Client: What is the target, and where does the binder sit?

Consultant: It is a putative Fis-like DNA-binding protein from Pseudomonadota, possibly a single domain. The site is mostly helical, mixing nonpolar and charged side chains, and a 90-residue minibinder meets it with helices 2 and 3.

Client: Here is the target sequence: MTPATKAKKSAPKNERRRDPLASSVRVSLERYLSDLDGHSPDNLYQMVLEEIERPLFEIVMQFTGGNQSKAAEMLGINRGTLRKKLGQHNIG

And the starting binder: DQEALEAEAGPIEAEIEEAGGNGREAMIEVVRKHIFRLNDRIALLKRLHDAASGDSEDDRKMRRLMRSHLRRARKVRARLNVRLAELKAQ

Predicted starting complex, target first:
Amino acid sequence: MTPATKAKKSAPKNERRRDPLASSVRVSLERYLSDLDGHSPDNLYQMVLEEIERPLFEIVMQFTGGNQSKAAEMLGINRGTLRKKLGQHNIG
Amino acid sequence: DQEALEAEAGPIEAEIEEAGGNGREAMIEVVRKHIFRLNDRIALLKRLHDAASGDSEDDRKMRRLMRSHLRRARKVRARLNVRLAELKAQ
């Protein structure tokens, strides 16, 4: 009888095995801030939020064929919030 | 798809041209900002593609939508990289 091996903490893994989205965002942000050469970015939080929200809402609405109730369920937000966000991004 | 590409690129080009009233460095700053925004968008789109990894009709539909959005985002980024190089060479 051979018990299973449970070596969960042995070797460190490189960042490619974590969340690829998080790693990509970190790299792009570090490059952007470096390229500002001491200048301060303006509205960084809202800028990143808008870039994520626009394609997320666009694709989910295209996927559901315009069904806002299904889209809201997929996104885990209420329909009122979704309708407001769709207006903000001019998504029909 | 060419129309969607121009609809996305047009406002960015207008912002770059508006910044030109404050000089070439202001234009470079606008271009770098939009490249950063596109890098984040492209990373999200890749994640959505990976999430739709099966063979169901829904998975294929999601991958088709992702590929369309990815192609457009990459084309806009490529234009901005060319524009950045031109501005830096002036």

Consultant: Every structure and binding effect here is computed by a prediction model, not measured. Each step makes substitutions in the best design so far and is compared with it.

Client: Binder F36 nestles among target S28, L29, Y32, L44, M47 and V48, while binder L44 touches target L21 and I52. We are deciding what to keep, so should the variant with F36I and L44W bind worse than the start?

Consultant: Yes, it is predicted to bind worse. No reliable pose emerges, and either substitution could be responsible.

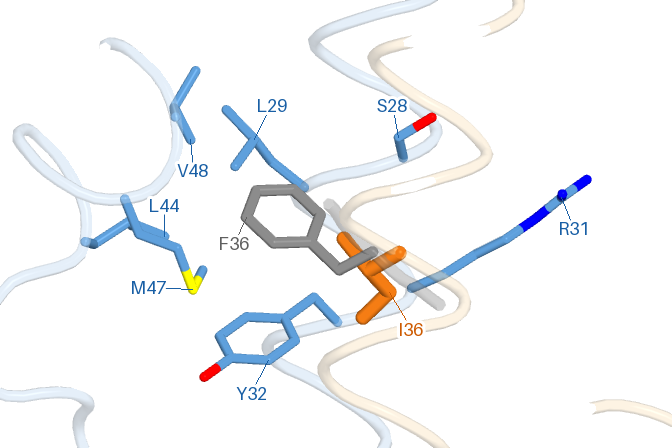
F36I is shown with the old side chain gray, the new one orange, and target residues including Y32 and M47 blue. In every panel, a dashed line is a polar contact in that particular model; the discussion ignores those that don't recur across predictions.

Client: Assume F36Y is introduced with R37V, where binder R37 touches target M47 and forms a salt bridge with E51. Is binding predicted to drop?

Consultant: Yes, steeply, and the placement becomes uncertain. Burying a hydroxyl or losing the charge pair might be costly.

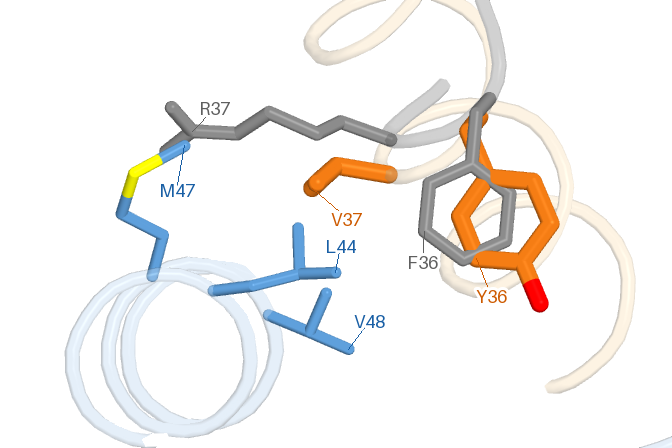
F36Y and R37V appear near target L44, M47 and V48, with the old binder overlaid on the new pose.

Client: Consider K61F, in helix 3. The lysine rests on target F63 and hydrogen-bonds to its backbone. Does this raise, lower or preserve binding?

Consultant: It greatly lowers predicted binding, leaving no dependable pose. Phenylalanine's side chain cannot donate that hydrogen bond, which may be why.

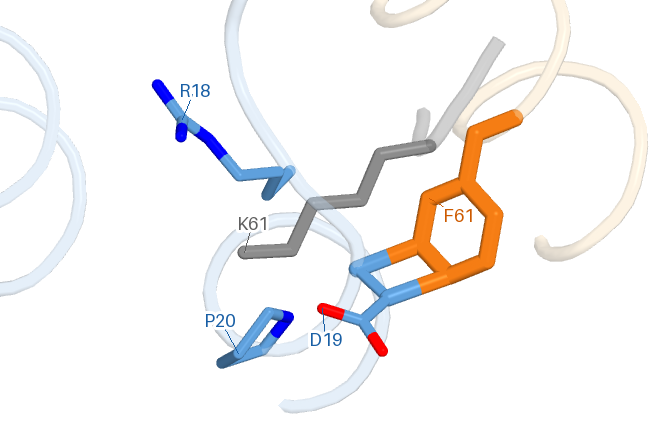
K61F appears near target R18, D19 and P20, with the old binder overlaid on the new pose.

Client: Binder E29, in helix 2, only grazes target L36 and H39. Is E29L a gain-of-affinity substitution?

Consultant: Yes, predicted affinity improves, and E29L is carried forward. Leucine settles against H39 in a target loop, probably offering the ring a better nonpolar surface.

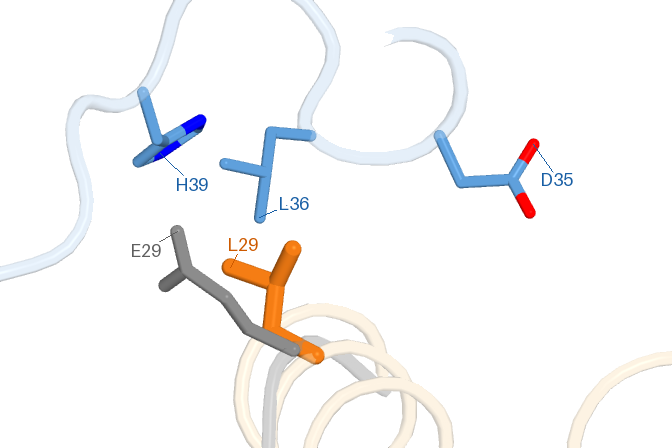
E29L is shown with target D35, L36 and H39.

Client: Binder K33 lies against target Y32 and M47, and binder L45 brushes target P55 and I59. Categorise K33Y with L45S: affinity-enhancing, affinity-reducing or affinity-neutral.

Consultant: Strongly affinity-reducing in the prediction. There is no trustworthy pose, and the two effects cannot be separated.

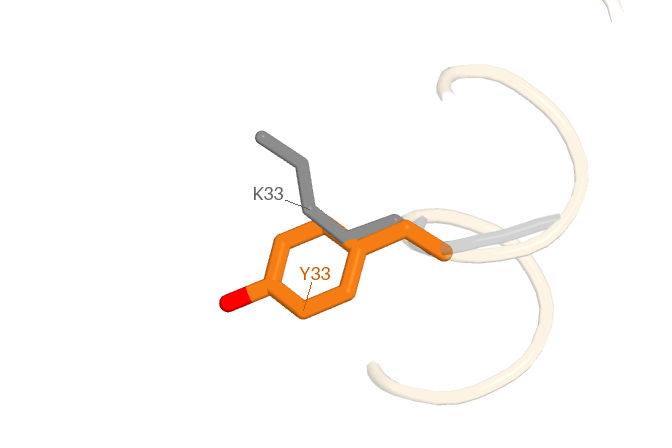
K33Y is shown with the old binder overlaid on the new pose.

Client: Binder M62 leans on target F63. Should the M62I variant bind worse than the best design so far?

Consultant: Yes, it is expected to bind far worse, with no clear placement. Isoleucine branches near the backbone and may lack methionine's flexible reach.

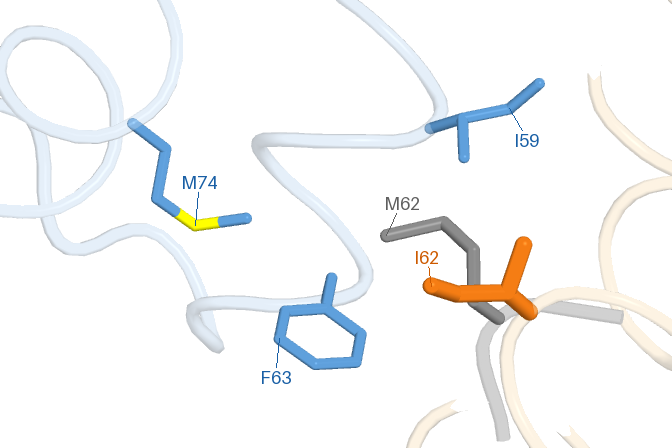
M62I is shown with target I59, F63 and M74.

Client: Binder L44 touches target L21 and I52, and binder L65 touches target I59, Q62 and F63. Assuming L44T and L65I together, is binding predicted to drop?

Consultant: No, it is predicted to rise, so both stay. Threonine meets target I52 and P55, while isoleucine keeps leucine's partners. Binder L48 now reaches target L56, though binder R41 and H69 lose their packing against target P55 and E58, respectively. The helices may seat better, but neither substitution can take sole credit.

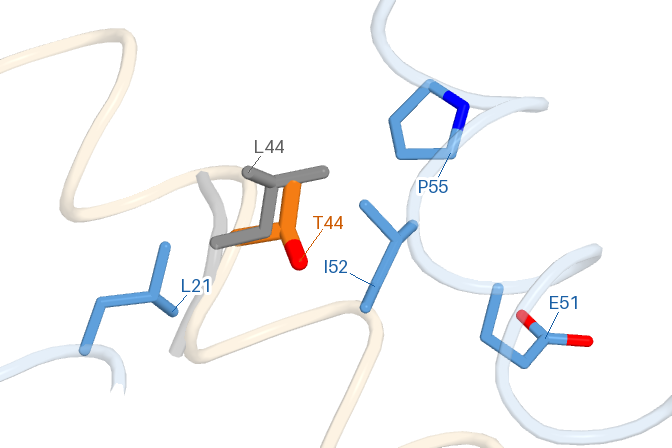
L44T is shown with target L21, E51, I52 and P55.

Client: Consider F36I alone, replacing the ring held among target L29, Y32, M47 and their neighbours. Does it raise, lower or preserve binding?

Consultant: It sharply lowers modelled binding, and the pose is uncertain. Isoleucine is also nonpolar, so the ring's size and flat shape probably matter.

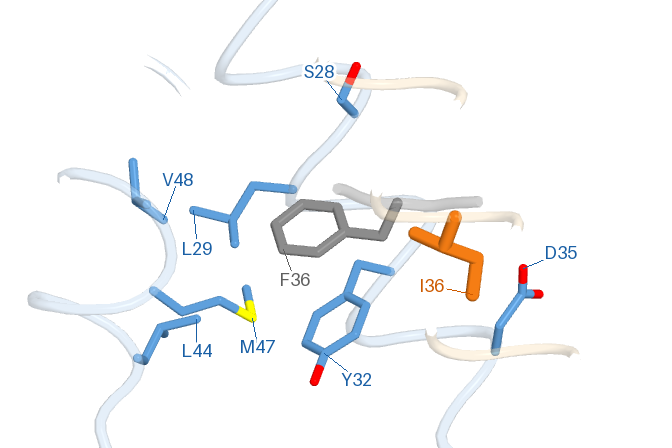
F36I is shown with target residues including L29, Y32, M47 and V48.

Client: Is F36T, in that same pocket, a gain-of-affinity substitution?

Consultant: No, predicted affinity falls a long way, without a convincing pose. Small, polar threonine presumably cannot fill the space phenylalanine occupies.

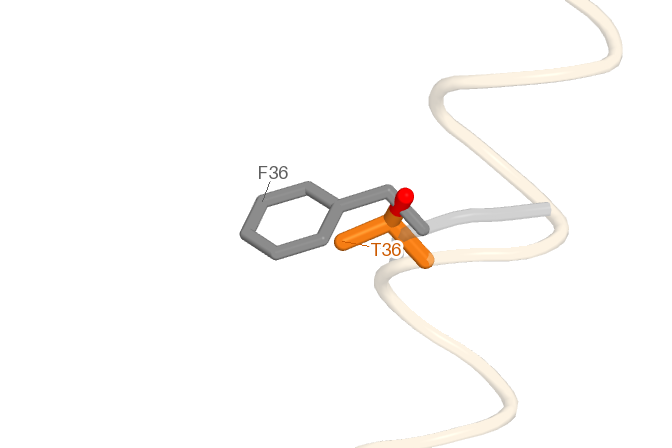
F36T is shown with the old binder overlaid on the new pose.

Client: Binder I65 sits against target I59, Q62 and F63. Categorise I65G: enhancing, reducing or neutral.

Consultant: It heavily reduces computed affinity. Glycine scarcely reaches target I59 and Q62, and binder K61 loses its packing and hydrogen bond with target F63. Removing the side chain likely leaves a gap and may loosen helix 3.

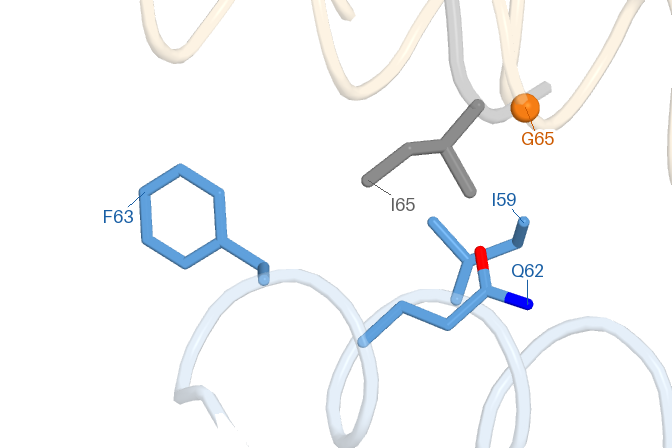
I65G is shown with target I59, Q62 and F63.

Client: Binder R32 rests against target D35 and forms a salt bridge with it. Should R32Y bind worse than the best design so far?

Consultant: No, it is predicted to bind better, and is kept. The tyrosine contacts target Y32 as well as D35, and binder E25 gains a hydrogen bond to target H39. Aromatic packing seems to outweigh the lost charge pair.

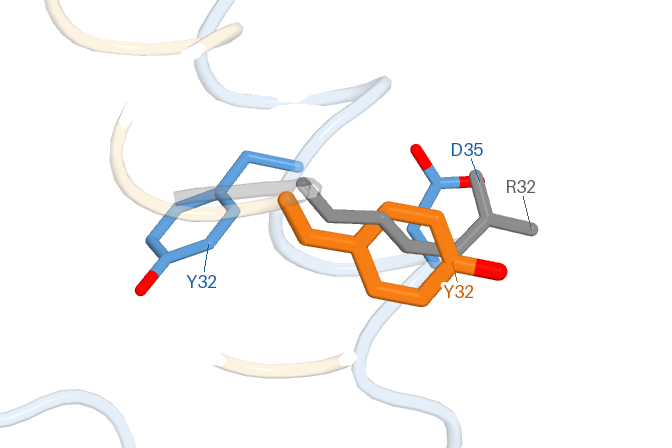
R32Y is shown with target Y32 and D35.

Client: Binder D40 touches target V25 and hydrogen-bonds to S28, while binder L48 meets target L56. Assume D40H and L48E are introduced. Is binding predicted to drop?

Consultant: Yes, by a large margin, with no reliable placement. Histidine may fit poorly, or glutamate's charge may be unwelcome beside a leucine.

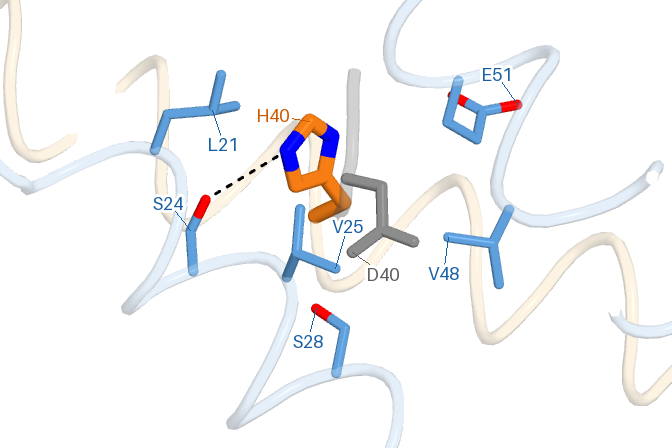
D40H is shown with target residues including V25, S28 and E51.

Client: Consider R41K. The arginine lies against target E51 in a salt bridge, close to the like-charged target R54. Is binding raised, lowered or preserved?

Consultant: Lowered, in the prediction. Lysine only skims target E51 and P55, and binder D40 loses its contact with target V25. Positive charge alone seems insufficient without arginine's longer reach and broad tip.

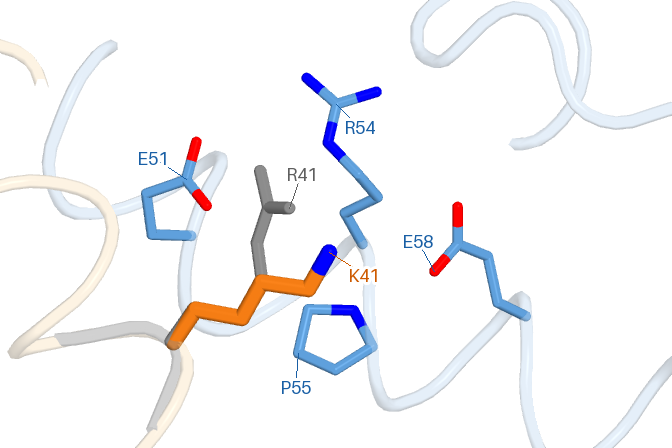
R41K is shown with target E51, R54, P55 and E58.

Client: Back to binder M62, against target F63: does M62Y gain affinity?

Consultant: No, modelled affinity is much reduced and the pose is unresolved. Both branched and aromatic replacements do badly, suggesting that this spot suits a slender, flexible chain.

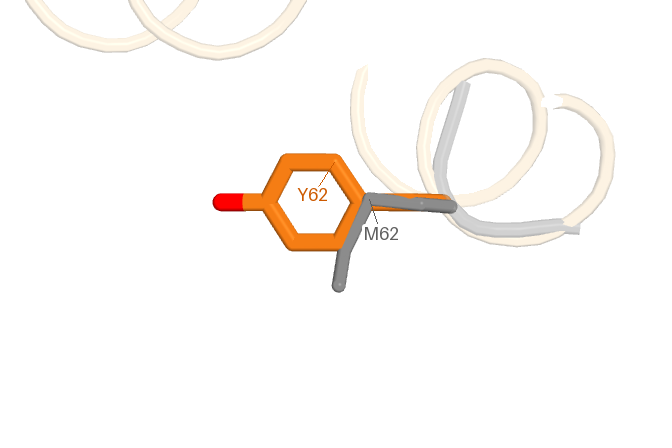
M62Y is shown with the old binder overlaid on the new pose.

Client: K33L replaces the lysine lying on target Y32 and M47. How would you categorise its effect on affinity?

Consultant: As strongly reducing, by prediction. No dependable contacts are available to explain it, though lysine's length or charge may matter.

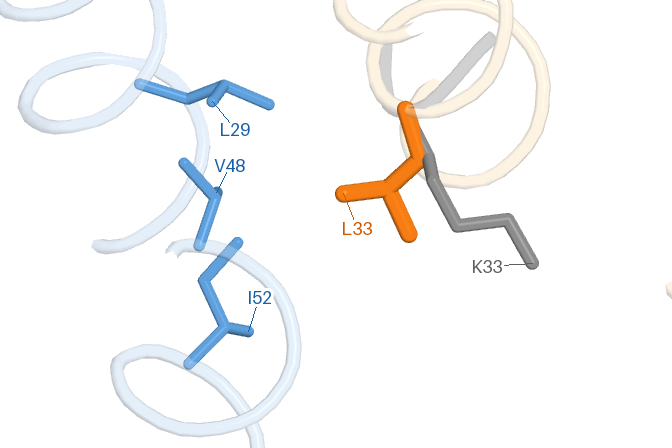
K33L appears near target L29, V48 and I52, with the old binder overlaid on the new pose.

Client: Binder T44 touches target I52 and P55. Should the T44N variant bind worse than the best design so far?

Consultant: Yes, weaker binding is expected. Asparagine keeps target I52 and hydrogen-bonds to the E51 backbone, but leaves P55, which binder R41 picks up. Binder E25 also loses its bond to target H39. The new hydrogen bond may not repay the cost of taking an amide out of water.

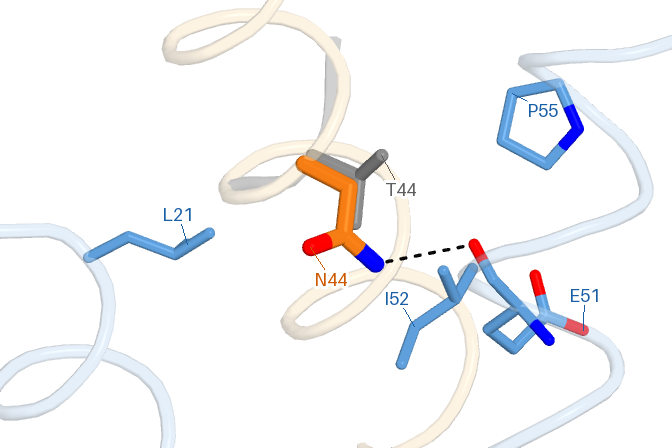
T44N is shown with target L21, E51, I52 and P55.

Client: Assume L48I is introduced where the leucine meets target L56. Is binding predicted to drop?

Consultant: Yes, it is predicted to drop. Isoleucine still meets target L56, binder R47 gains a salt bridge to target D19, and binder M62 reaches target I59, while binder E25 loses its bond to target H39. These mixed changes do not clearly explain the decline.

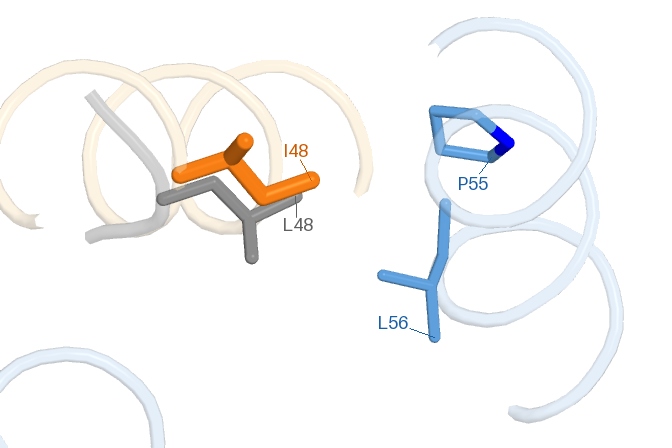
L48I is shown with target P55 and L56.

Client: Consider D40I, replacing the aspartate that touches target V25 and hydrogen-bonds to S28. Does it raise, lower or preserve binding?

Consultant: It raises predicted binding and is carried forward. Isoleucine gives up the hydrogen bond but contacts target V25, E51 and I52. It probably suits this partly nonpolar patch, and removing a negative charge near target E51 may help.

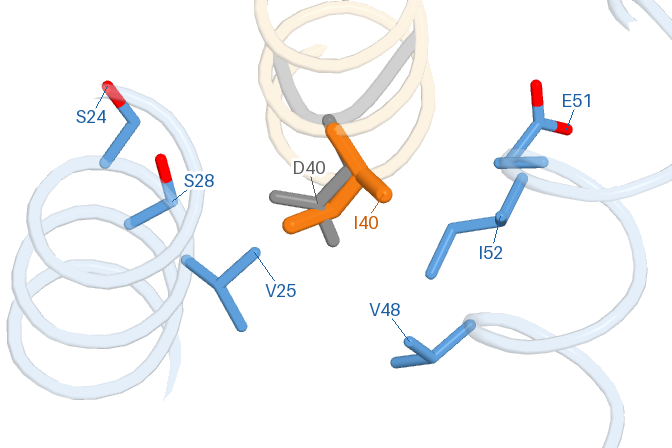
D40I is shown with target residues including V25, S28, E51 and I52.

Client: Binder R47 rests on target L21. Is R47A a gain-of-affinity substitution?

Consultant: No, predicted affinity is about unchanged, so arginine stays. Alanine still touches target L21, suggesting that the long charged chain adds little.

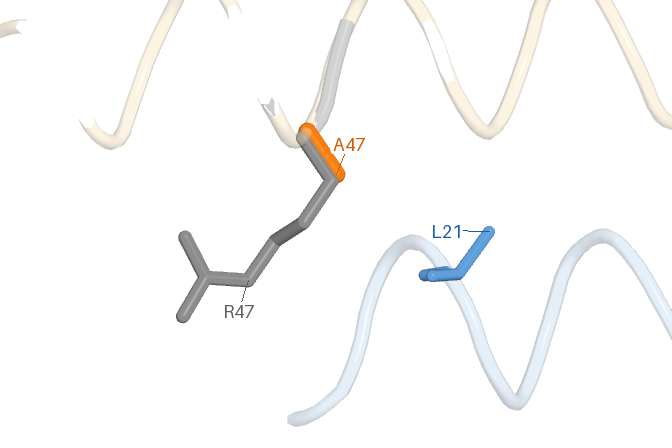
R47A is shown with target L21.

Client: Which design ranks highest overall?

Consultant: The one carrying E29L, R32Y, D40I, L44T and L65I. It is predicted to bind far better than the start, with a confidently modelled interface.

Its sequence is: DQEALEAEAGPIEAEIEEAGGNGREAMILVVYKHIFRLNIRIATLKRLHDAASGDSEDDRKMRRIMRSHLRRARKVRARLNVRLAELKAQ

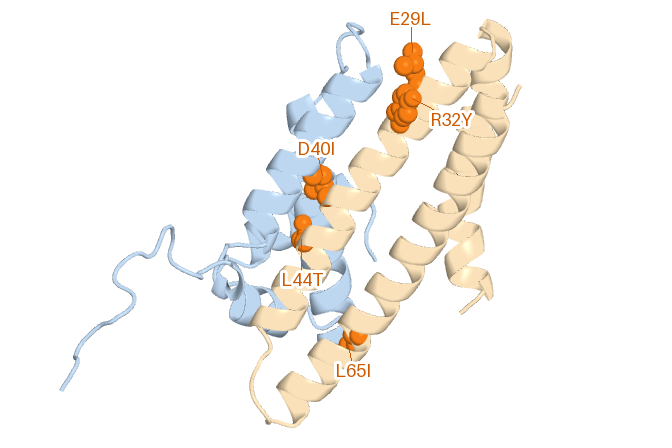
The final complex has the target in pale blue and the binder in pale orange, with side chains that differ from the start as orange spheres.

Client: What does this target want from a binder?

Consultant: On binder helix 2, the predictions favor phenylalanine at 36, in the pocket around target Y32 and M47, flanked by more packing from leucine at 29, tyrosine at 32 and isoleucine at 40. They also favor lysine at 33, leucine at 48, and threonine over asparagine at 44. Arginines at 37 and 41 pair with target E51, though only 41 is varied alone. Position 47 tolerates alanine.

On helix 3, they favor lysine at 61, methionine at 62 and a substantial aliphatic side chain at 65, all gathered around target F63. The support for isoleucine over leucine at 65 comes only jointly with threonine at 44.

They argue against shrinking binder residue 36 or 65, putting isoleucine at 48 or 62 or tyrosine at 62, shortening 41 to lysine, and making 33 or 61 nonpolar. Added hydrophobic surface appears to help only where its shape fits the target.